# Interface replacements in a nanobody against dynein light chain

The target is dynein light chain from Opisthorchiidae.

Target sequence: MEGQDSKKAQVIKAEMDTELQDEAIHTAAEACDRYDELSEIIEFVKKEFDKKHGQCWHCFAGTSFCSYFTCEENCFINFSYDGREFLLFKTPTGSN

Starting nanobody, numbered sequentially: EVQLVESGGGLVQPGGSLRLSCAASGRTFEDFLLAWYRQAPGKGRELVAGIYGESITIYADSVKGRFTISRDNAKNTLYLQMNSLRPEDTAVYYCVAFDLSGTSSVDLDDSDVDYWGQGTLVTVSS

Predicted complex (target, then binder):
Amino acid sequence: MEGQDSKKAQVIKAEMDTELQDEAIHTAAEACDRYDELSEIIEFVKKEFDKKHGQCWHCFAGTSFCSYFTCEENCFINFSYDGREFLLFKTPTGSN
Amino acid sequence: EVQLVESGGGLVQPGGSLRLSCAASGRTFEDFLLAWYRQAPGKGRELVAGIYGESITIYADSVKGRFTISRDNAKNTLYLQMNSLRPEDTAVYYCVAFDLSGTSSVDLDDSDVDYWGQGTLVTVSS
Repeated sequence: MEGQDSKKAQVIKAEMDTELQDEAIHTAAEACDRYDELSEIIEFVKKEFDKKHGQCWHCFAGTSFCSYFTCEENCFINFSYDGREFLLFKTPTGSN
Repeated sequence: EVQLVESGGGLVQPGGSLRLSCAASGRTFEDFLLAWYRQAPGKGRELVAGIYGESITIYADSVKGRFTISRDNAKNTLYLQMNSLRPEDTAVYYCVAFDLSGTSSVDLDDSDVDYWGQGTLVTVSS
């Protein structure tokens, strides 16, 4: 067993099914394995979720923030992985 | 071609309050993430708060519970209410906009911001 368990995901807050939460984390982990730049990582995550779960998903990321929702109906997850915090959320199709 | 003009900075005592305003000109901001960043002497720029639409707000951990970001779409204006100010909040505060009409992904630590204001100085000192 290697001592490479330093990359851990932690769910900070979520309004989505546990299975979808796991998918978000796995997708972010896969993106981090493929890309070094955060901009590419979050674009991968957003695009995968649009493809699999319908539009429109948004993915914001950085180090050291917290999020608040003031709207009741958004599907979202706020989680940490690899020293970064991610916010992934869906807005209703055509609401823009 | 969006222009951002900040106001409301100044000198304030610790524990005091200030309200920053950012007047924006140009198109409607429904597809923008609007934010405040700050730069303290000798430090890099850091996120303070952001707002997307009317329901998504984000805050740096250092300001959570003390600062409130808001927007008034009728006036095309972004606000930052700063309460319980500390000397560590001394910085130039910048109004910032990320244009998300072509992308829905934002690196909040990156300086690839689409639009920056000129900044307004906040000094917290006795």

All structures and changes in binding described here are computed predictions, not laboratory measurements.

## CDR2 and CDR3 along the target's strands

Trial 1 introduces p.Ile56Val/p.Asp107Ser into the nanobody, and the variant is predicted to bind about as well as the start. In CDR2, the shorter Val56 still rests against target Phe69 and Phe89, while in CDR3 Ser107 meets target Leu38 as the aspartate did. Both smaller side chains keep their partners, which may explain the tolerance. The starting design is retained.

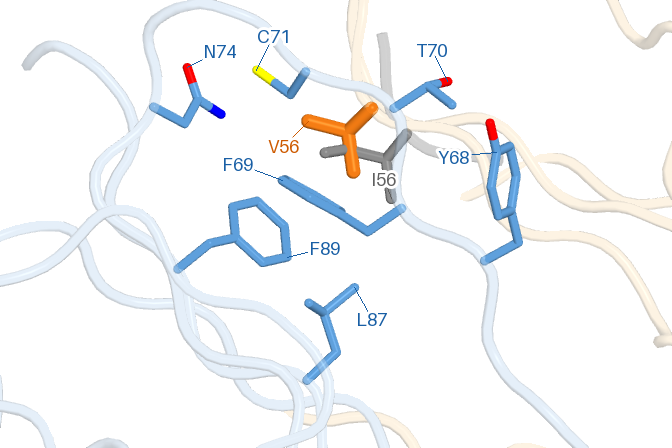
The p.Ile56Val replacement, with the old side chain gray, the new one orange, and target residues including Phe69 and Phe89 blue. Dashes in these pictures mark polar contacts in a single prediction; the text follows the consensus of the predictions, so the two can differ.

Trial 2, p.Ser55Val/p.Val106Ala/p.Asp107Asn, gives a better predicted binder. Ser55 formed a backbone hydrogen bond with target Thr70, whereas Val55 lays its nonpolar side chain against target Asn74 and Phe89. Ala106 preserves the backbone bonds to target Cys59 and Ala61 and the contact with Phe60. Asn107 stays beside target Leu38 and adds a hydrogen bond to Ser39, as does binder Asp112. Both the packing and the polar contacts may contribute, and all three replacements are carried forward in the best design so far.

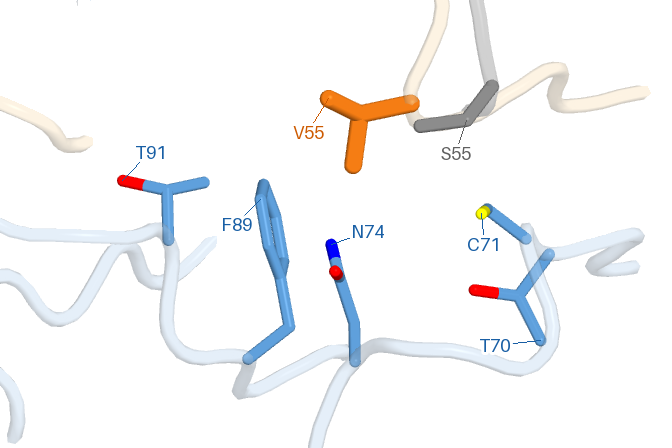
The p.Ser55Val replacement beside target Thr70, Asn74 and Phe89.

In trial 3, p.Leu33Asp/p.Tyr59Asn/p.Leu108Asn is computed to be highly unfavorable. Binder Leu33, in CDR1, and Leu108 had both covered target Phe60, and binder Tyr59 had leaned on target Phe69. The variant cannot be placed reliably, so its contacts are unknown, but small polar side chains are plausibly poor partners for this aromatic surface.

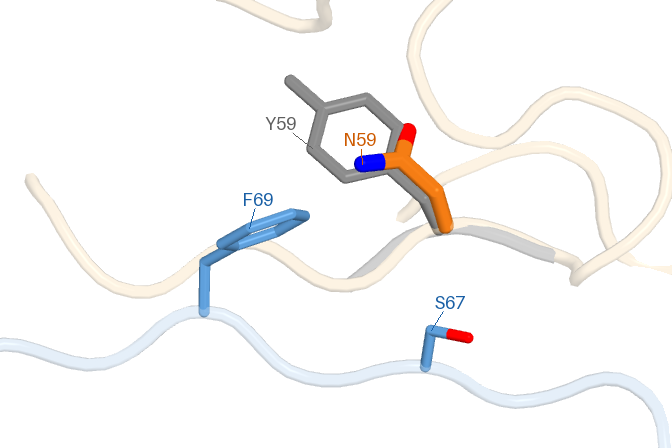
The p.Tyr59Asn replacement, superimposed on the earlier design's pose, with target Ser67 and Phe69.

## The helix beside CDR3

The variant of trial 4, p.Ile58Leu/p.Ala106Val/p.Asn107Gly, is expected to be a weaker binder than the best design so far. Leu58 reaches target Phe69, and Val106 makes the same contacts as alanine. Gly107, lacking a side chain, only grazes target Leu38, and neither it nor binder Asp112 bonds to target Ser39. A looser hold on this helix is a reasonable explanation, although the glycine is not tested alone.

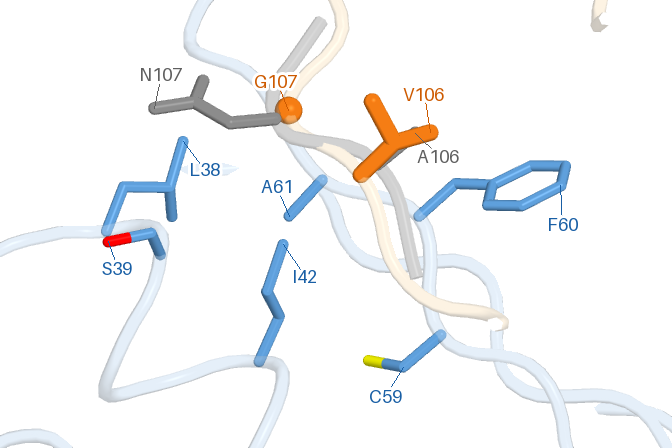
The p.Ala106Val/p.Asn107Gly replacements near target Leu38, Ser39 and Phe60.

With p.Ile58Val/p.Ser105Leu/p.Asn107Leu, the trial 5 design is predicted to bind far worse. Val58 settles against target Phe65 and Ser67. Leu105 extends beyond the serine's partner, target Ile42, to Glu43 and Lys46, while Leu107 spreads along the helix but cannot hydrogen-bond to Ser39. Binder Asp109 also loses its bond to the backbone of target Thr63. Hydrophobic bulk against a partly charged helix may displace CDR3 despite the added contact.

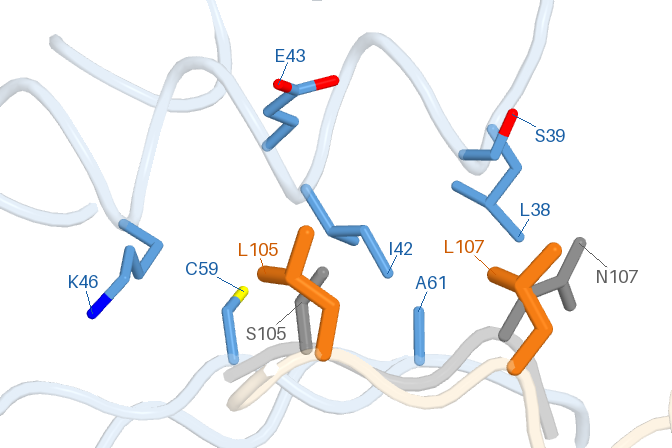
The p.Ser105Leu/p.Asn107Leu replacements with target Ser39, Ile42, Glu43 and Lys46.

## The Thr63 loop and the aromatic surface

Trial 6 combines p.Glu30Gly/p.Val55Thr/p.Asp109Glu and is computed to be roughly neutral, so it is not carried forward. Gly30 gives up a CDR1 contact with target Asn96. Thr55 trades the valine's packing against target Asn74 and Phe89 for contact and a backbone bond with Thr70. Glu109 keeps the aspartate's charge and reproduces its interactions with target Gly62 and Thr63, suggesting that either acid can fit here.

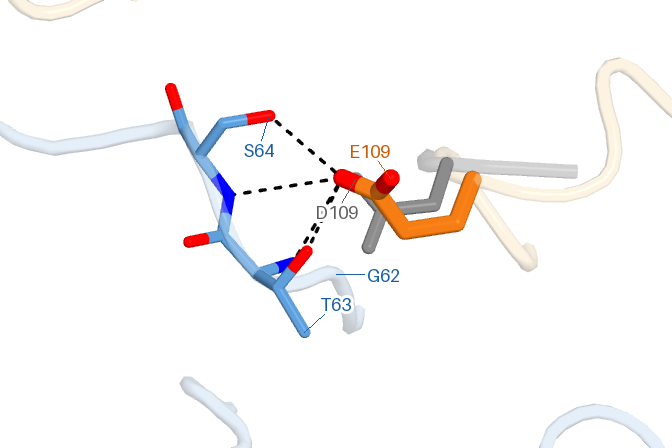
The p.Asp109Glu replacement next to target Gly62, Thr63 and Ser64.

Trial 7, p.Ile56Leu/p.Leu108Phe/p.Asp109Ser, yields a poorer predicted binder. Leu56 exchanges target Tyr68 for Phe60 and Phe69, and Phe108 adds target Phe65 to the leucine's partners. Ser109, however, has no lasting contact where the aspartate hydrogen-bonded to target Thr63. The added aromatic contacts may fail to compensate for releasing this loop, or the larger ring at binder position 108 may itself fit poorly.

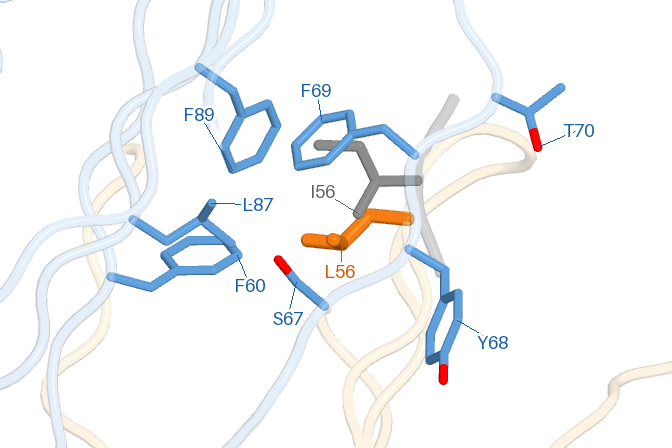
The p.Ile56Leu replacement among target Phe60, Phe69, Leu87 and Phe89.

In trial 8, p.Ile56Phe/p.Thr103Asp/p.Leu108Tyr is expected to make a much weaker binder. Ile56 had fitted against target Tyr68, Leu87 and Phe89, and Leu108 against target Phe60 and Ala61, while Thr103 only brushed target Lys46. No dependable arrangement emerges for the variant. Rigid rings may crowd sites that suit aliphatic side chains, though an effect of the new charge cannot be excluded.

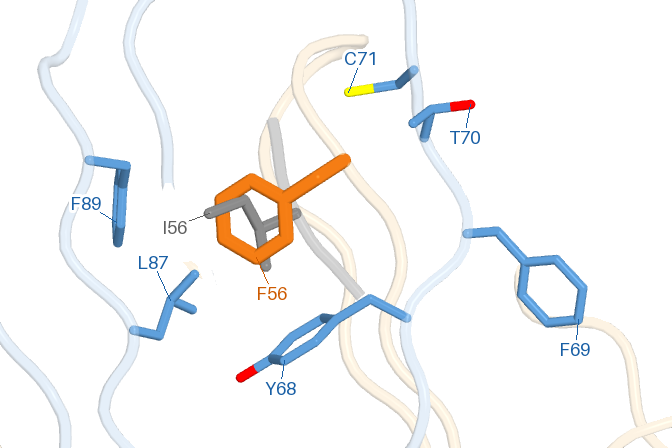
The p.Ile56Phe replacement with target Tyr68, Leu87 and Phe89.

## Around target His58

The trial 9 variant, p.Ser104Gly/p.Asn107Val, is predicted to bind much like the best design so far, which is kept. Gly104 loses the serine's packing against target Lys46 and His58 and its backbone bond to Cys59, but bonds to His58 instead, while binder Ser105 picks up the target Cys59 backbone. Val107 touches target Leu38 and Ser39 without a hydrogen bond, and binder Asp109 loses its bonds to target Thr63. The gains and losses apparently balance.

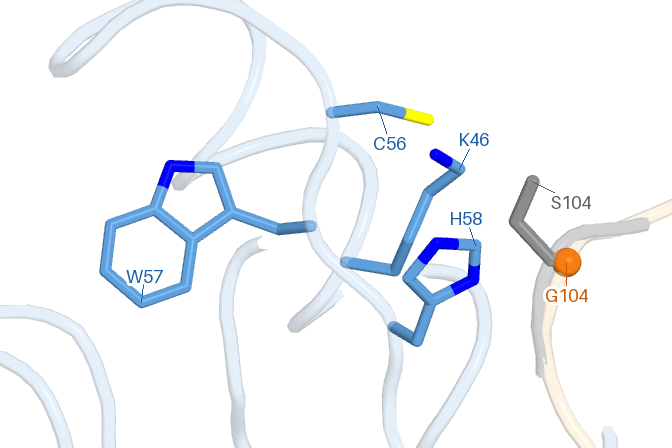
The p.Ser104Gly replacement near target Lys46 and His58.

Trial 10 tests p.Glu30Ser/p.Tyr52Arg/p.Tyr59Phe, a combination computed to be strongly unfavorable. Before the change, binder Glu30 touches target Asn96, Tyr52 of CDR2 lies against target His58 and Phe89, and Tyr59 meets target Phe69. Afterwards the complex is too uncertain to interpret. Exchanging the ring at position 52 for a flexible cation is a plausible cause, since position 59 remains aromatic and position 30 has already tolerated glycine.

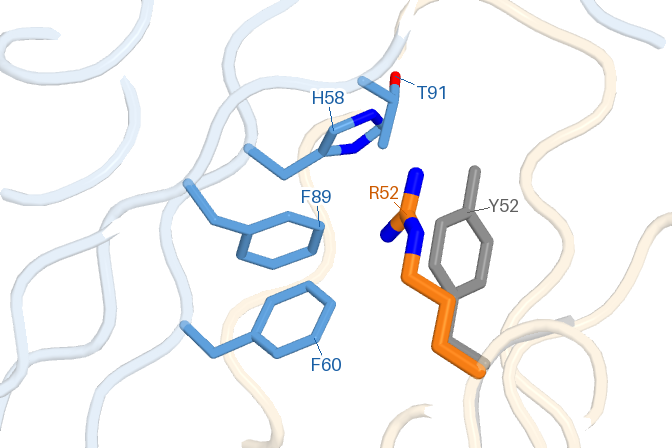
The p.Tyr52Arg replacement, overlaid on the earlier design's pose, with target His58, Phe60 and Phe89.

In trial 11, p.Tyr52Lys/p.Tyr59Phe/p.Ser104Thr produces a far poorer predicted binder, with no trustworthy placement on the target. Lysine removes the ring that met target His58 and Phe89, and Thr104 adds a branch where the binder backbone pairs with target Cys59. Suspicion again falls on a cation at position 52, but both such variants also carry Phe59, so the loss of that tyrosine's hydroxyl could matter too.

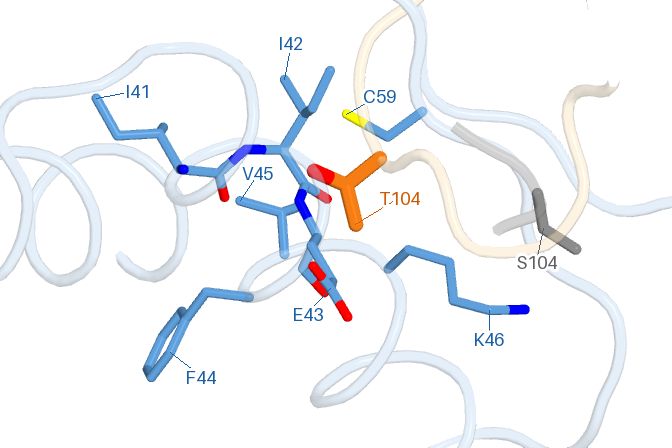
The p.Ser104Thr replacement, laid onto the earlier design's pose, near target Ile42, Lys46 and Cys59.

## CDR3 between helix and strand

Trial 12, p.Asn107Gln/p.Leu108Phe/p.Asp109Glu, gives a design predicted to bind much worse. These consecutive binder residues had engaged target Ser39, Phe60 and Thr63, respectively, and each keeps its general character while growing larger. Their combined bulk may be more than the site accepts, but the modelled complex is too unreliable to confirm this.

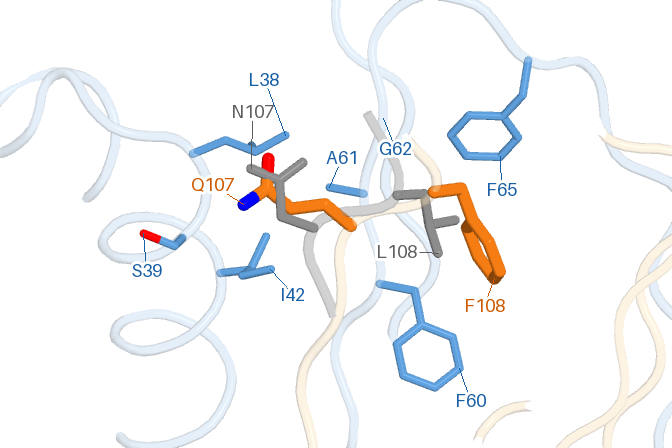
The p.Asn107Gln/p.Leu108Phe replacements with target Leu38, Ser39, Phe60 and Phe65.

Carrying p.Ser105Trp/p.Leu108Val, the trial 13 variant is expected to be a far weaker binder. Its contacts cannot be assigned with confidence. Tryptophan puts a large ring where serine sat against target Ile42, and valine shortens the side chain that reached target Phe60 and Ala61. Crowding at the helix, poorer packing on the strand, or both could be responsible.

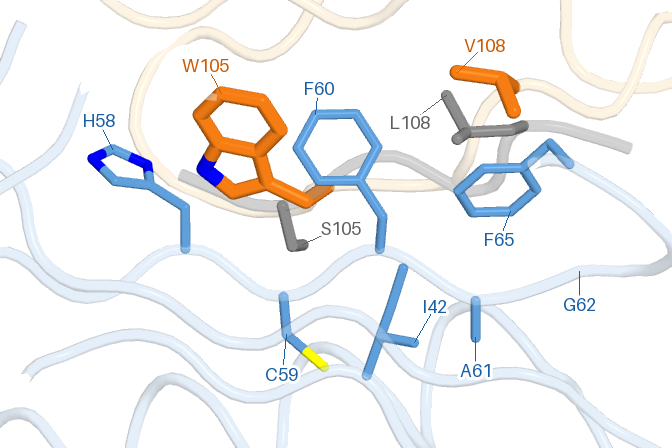
The p.Ser105Trp/p.Leu108Val replacements near target Ile42, Phe60 and Ala61.

In trial 14, p.Ser105Thr/p.Asp109Glu is computed to be highly favorable, and both replacements enter the best design so far. Thr105 keeps target Ile42 and also reaches Lys46, while Glu109 retains target Gly62 but loses the bonds to Thr63. In CDR2, Tyr52 gains a hydrogen bond to target His58, Val55 meets target Phe69, and Ile56 exchanges target Phe89 for Ser67. Threonine's extra methyl may fill space at the helix without the bulk of leucine or tryptophan, although its effect cannot be separated from that of Glu109.

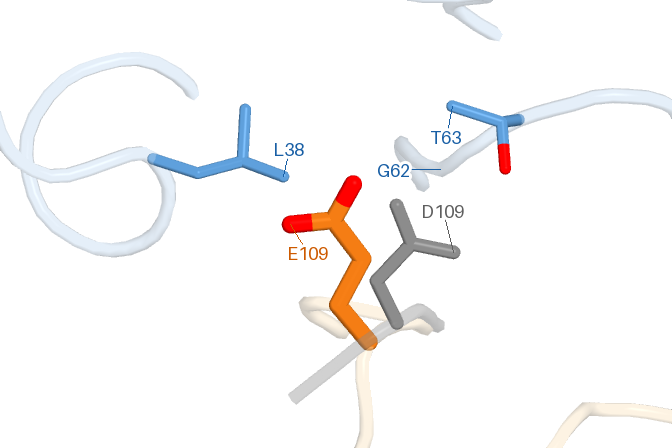
The p.Asp109Glu replacement with target Leu38, Gly62 and Thr63.

## The CDR2 strand and its neighbors

Trial 15 applies p.Val55Thr/p.Ser104Gly/p.Asp112Gly to this new design and gives a comparable predicted binder, which is not adopted. Val55 had contacted target Phe69 and Phe89 and paired with the Thr70 backbone. The more polar Thr55 instead pairs with target Cys71, touches Glu72 and hydrogen-bonds to Glu73, perhaps an even exchange. Gly104 keeps the backbone bond to target Cys59, whereas Gly112 loses the aspartate's bond to target Ser39.

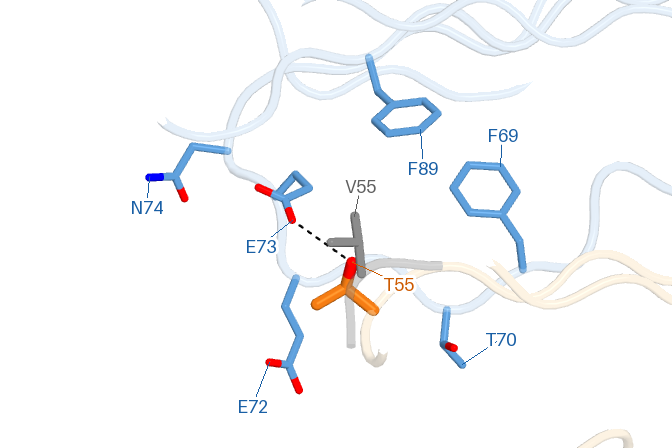
The p.Val55Thr replacement among target Phe69, Thr70, Glu72 and Glu73.

Trial 16, p.Val55Thr/p.Ser104Gly, is computed to make little difference and leaves the best design so far in place. Thr55 loses the valine's aromatic contacts but keeps the backbone bond to target Thr70, and Gly104 bonds through its backbone to target His58 and Cys59. Main-chain pairing may be sufficient at these positions. Because this variant differs from the preceding one only in retaining Asp112, that side chain appears to contribute little here.

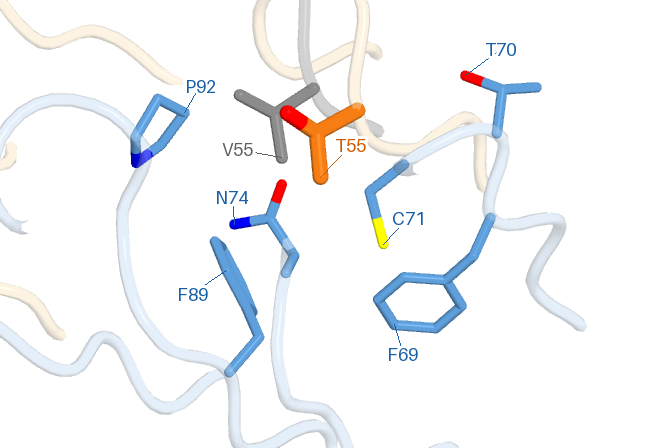
The p.Val55Thr replacement beside target Phe69, Thr70 and Phe89.

With p.Tyr52Ile/p.Asn107Ala, the design in trial 17 is predicted to bind far worse. Ile52 touches target Phe60 but lacks the tyrosine's hydrogen bond to His58 and its packing against His58 and Phe89. Nearby, binder Glu54 and Val55 lose their backbone bonds to target Thr70, and Ala107 keeps target Leu38 without bonding to Ser39. Since Val107 gave up that bond without evident cost in trial 9, the missing tyrosine is the likelier cause.

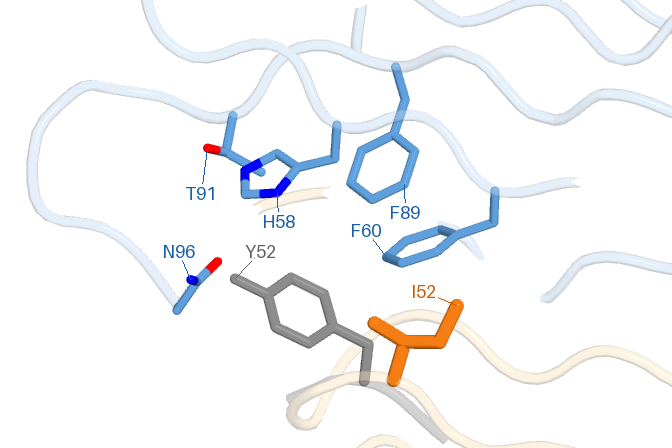
The p.Tyr52Ile replacement with target His58, Phe60 and Phe89.

Trial 18, p.Ile58Gln/p.Ala106Val, is expected to give a much weaker binder, for which no reliable pose is found. Ile58 had rested against target Phe65 and Ser67, where a polar amide may substitute poorly for a hydrocarbon. Valine at binder position 106 has previously matched alanine's contacts with target Cys59, Phe60 and Ala61. However, both trials that restore it fare worse, so it may share responsibility.

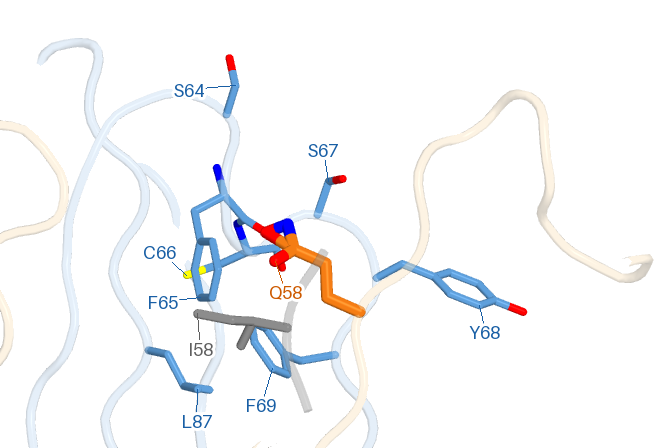
The p.Ile58Gln replacement near target Phe65, Ser67 and Leu87.

## The interface as a whole

The best design overall comes from trial 14 and carries p.Ser55Val/p.Ser105Thr/p.Val106Ala/p.Asp107Asn/p.Asp109Glu. It is predicted to bind far better than the start, with moderate confidence in the modelled interface.

Final sequence: EVQLVESGGGLVQPGGSLRLSCAASGRTFEDFLLAWYRQAPGKGRELVAGIYGEVITIYADSVKGRFTISRDNAKNTLYLQMNSLRPEDTAVYYCVAFDLSGTSTANLEDSDVDYWGQGTLVTVSS

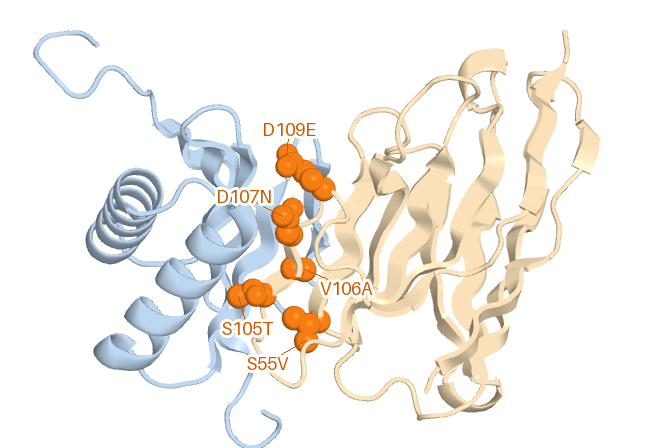
The final complex, with the target pale blue, the binder pale orange, and side chains that differ from the start as orange spheres.

The predictions favor a binder that pairs its backbone with two stretches of the target. CDR2 positions 55, 57 and 59 run along target Thr70, Tyr68 and Cys66, and CDR3 positions 104, 106 and 108 follow target Cys59 and Ala61. Around this pairing, they favor aliphatic side chains, namely binder Leu33, Ile56, Ile58, Leu100 and Leu108, over the surface formed by target Phe60, Phe65, Phe69 and Leu87. At binder position 52 they favor tyrosine, which offers target His58 both a ring and a hydrogen bond.

Near the helix, the preferred binder residues are compact: Thr105 against target Ile42 and Lys46, Ala106 on the adjoining strand, and Asn107 by target Leu38 and Ser39. An acidic residue at binder position 109 can maintain contact around target Gly62. There is some latitude for threonine at binder position 55, glycine at 104 or 112, and valine at 107.

The predictions disfavor variants that remove binder Tyr52, put polar residues at 33, 58 or 108, place bulky ones at 105, or introduce rings at 56 or 108. Because these replacements occur in combinations, each preference is an inference, but together they point to preserving the backbone pairing and filling the space beside it with modestly sized side chains.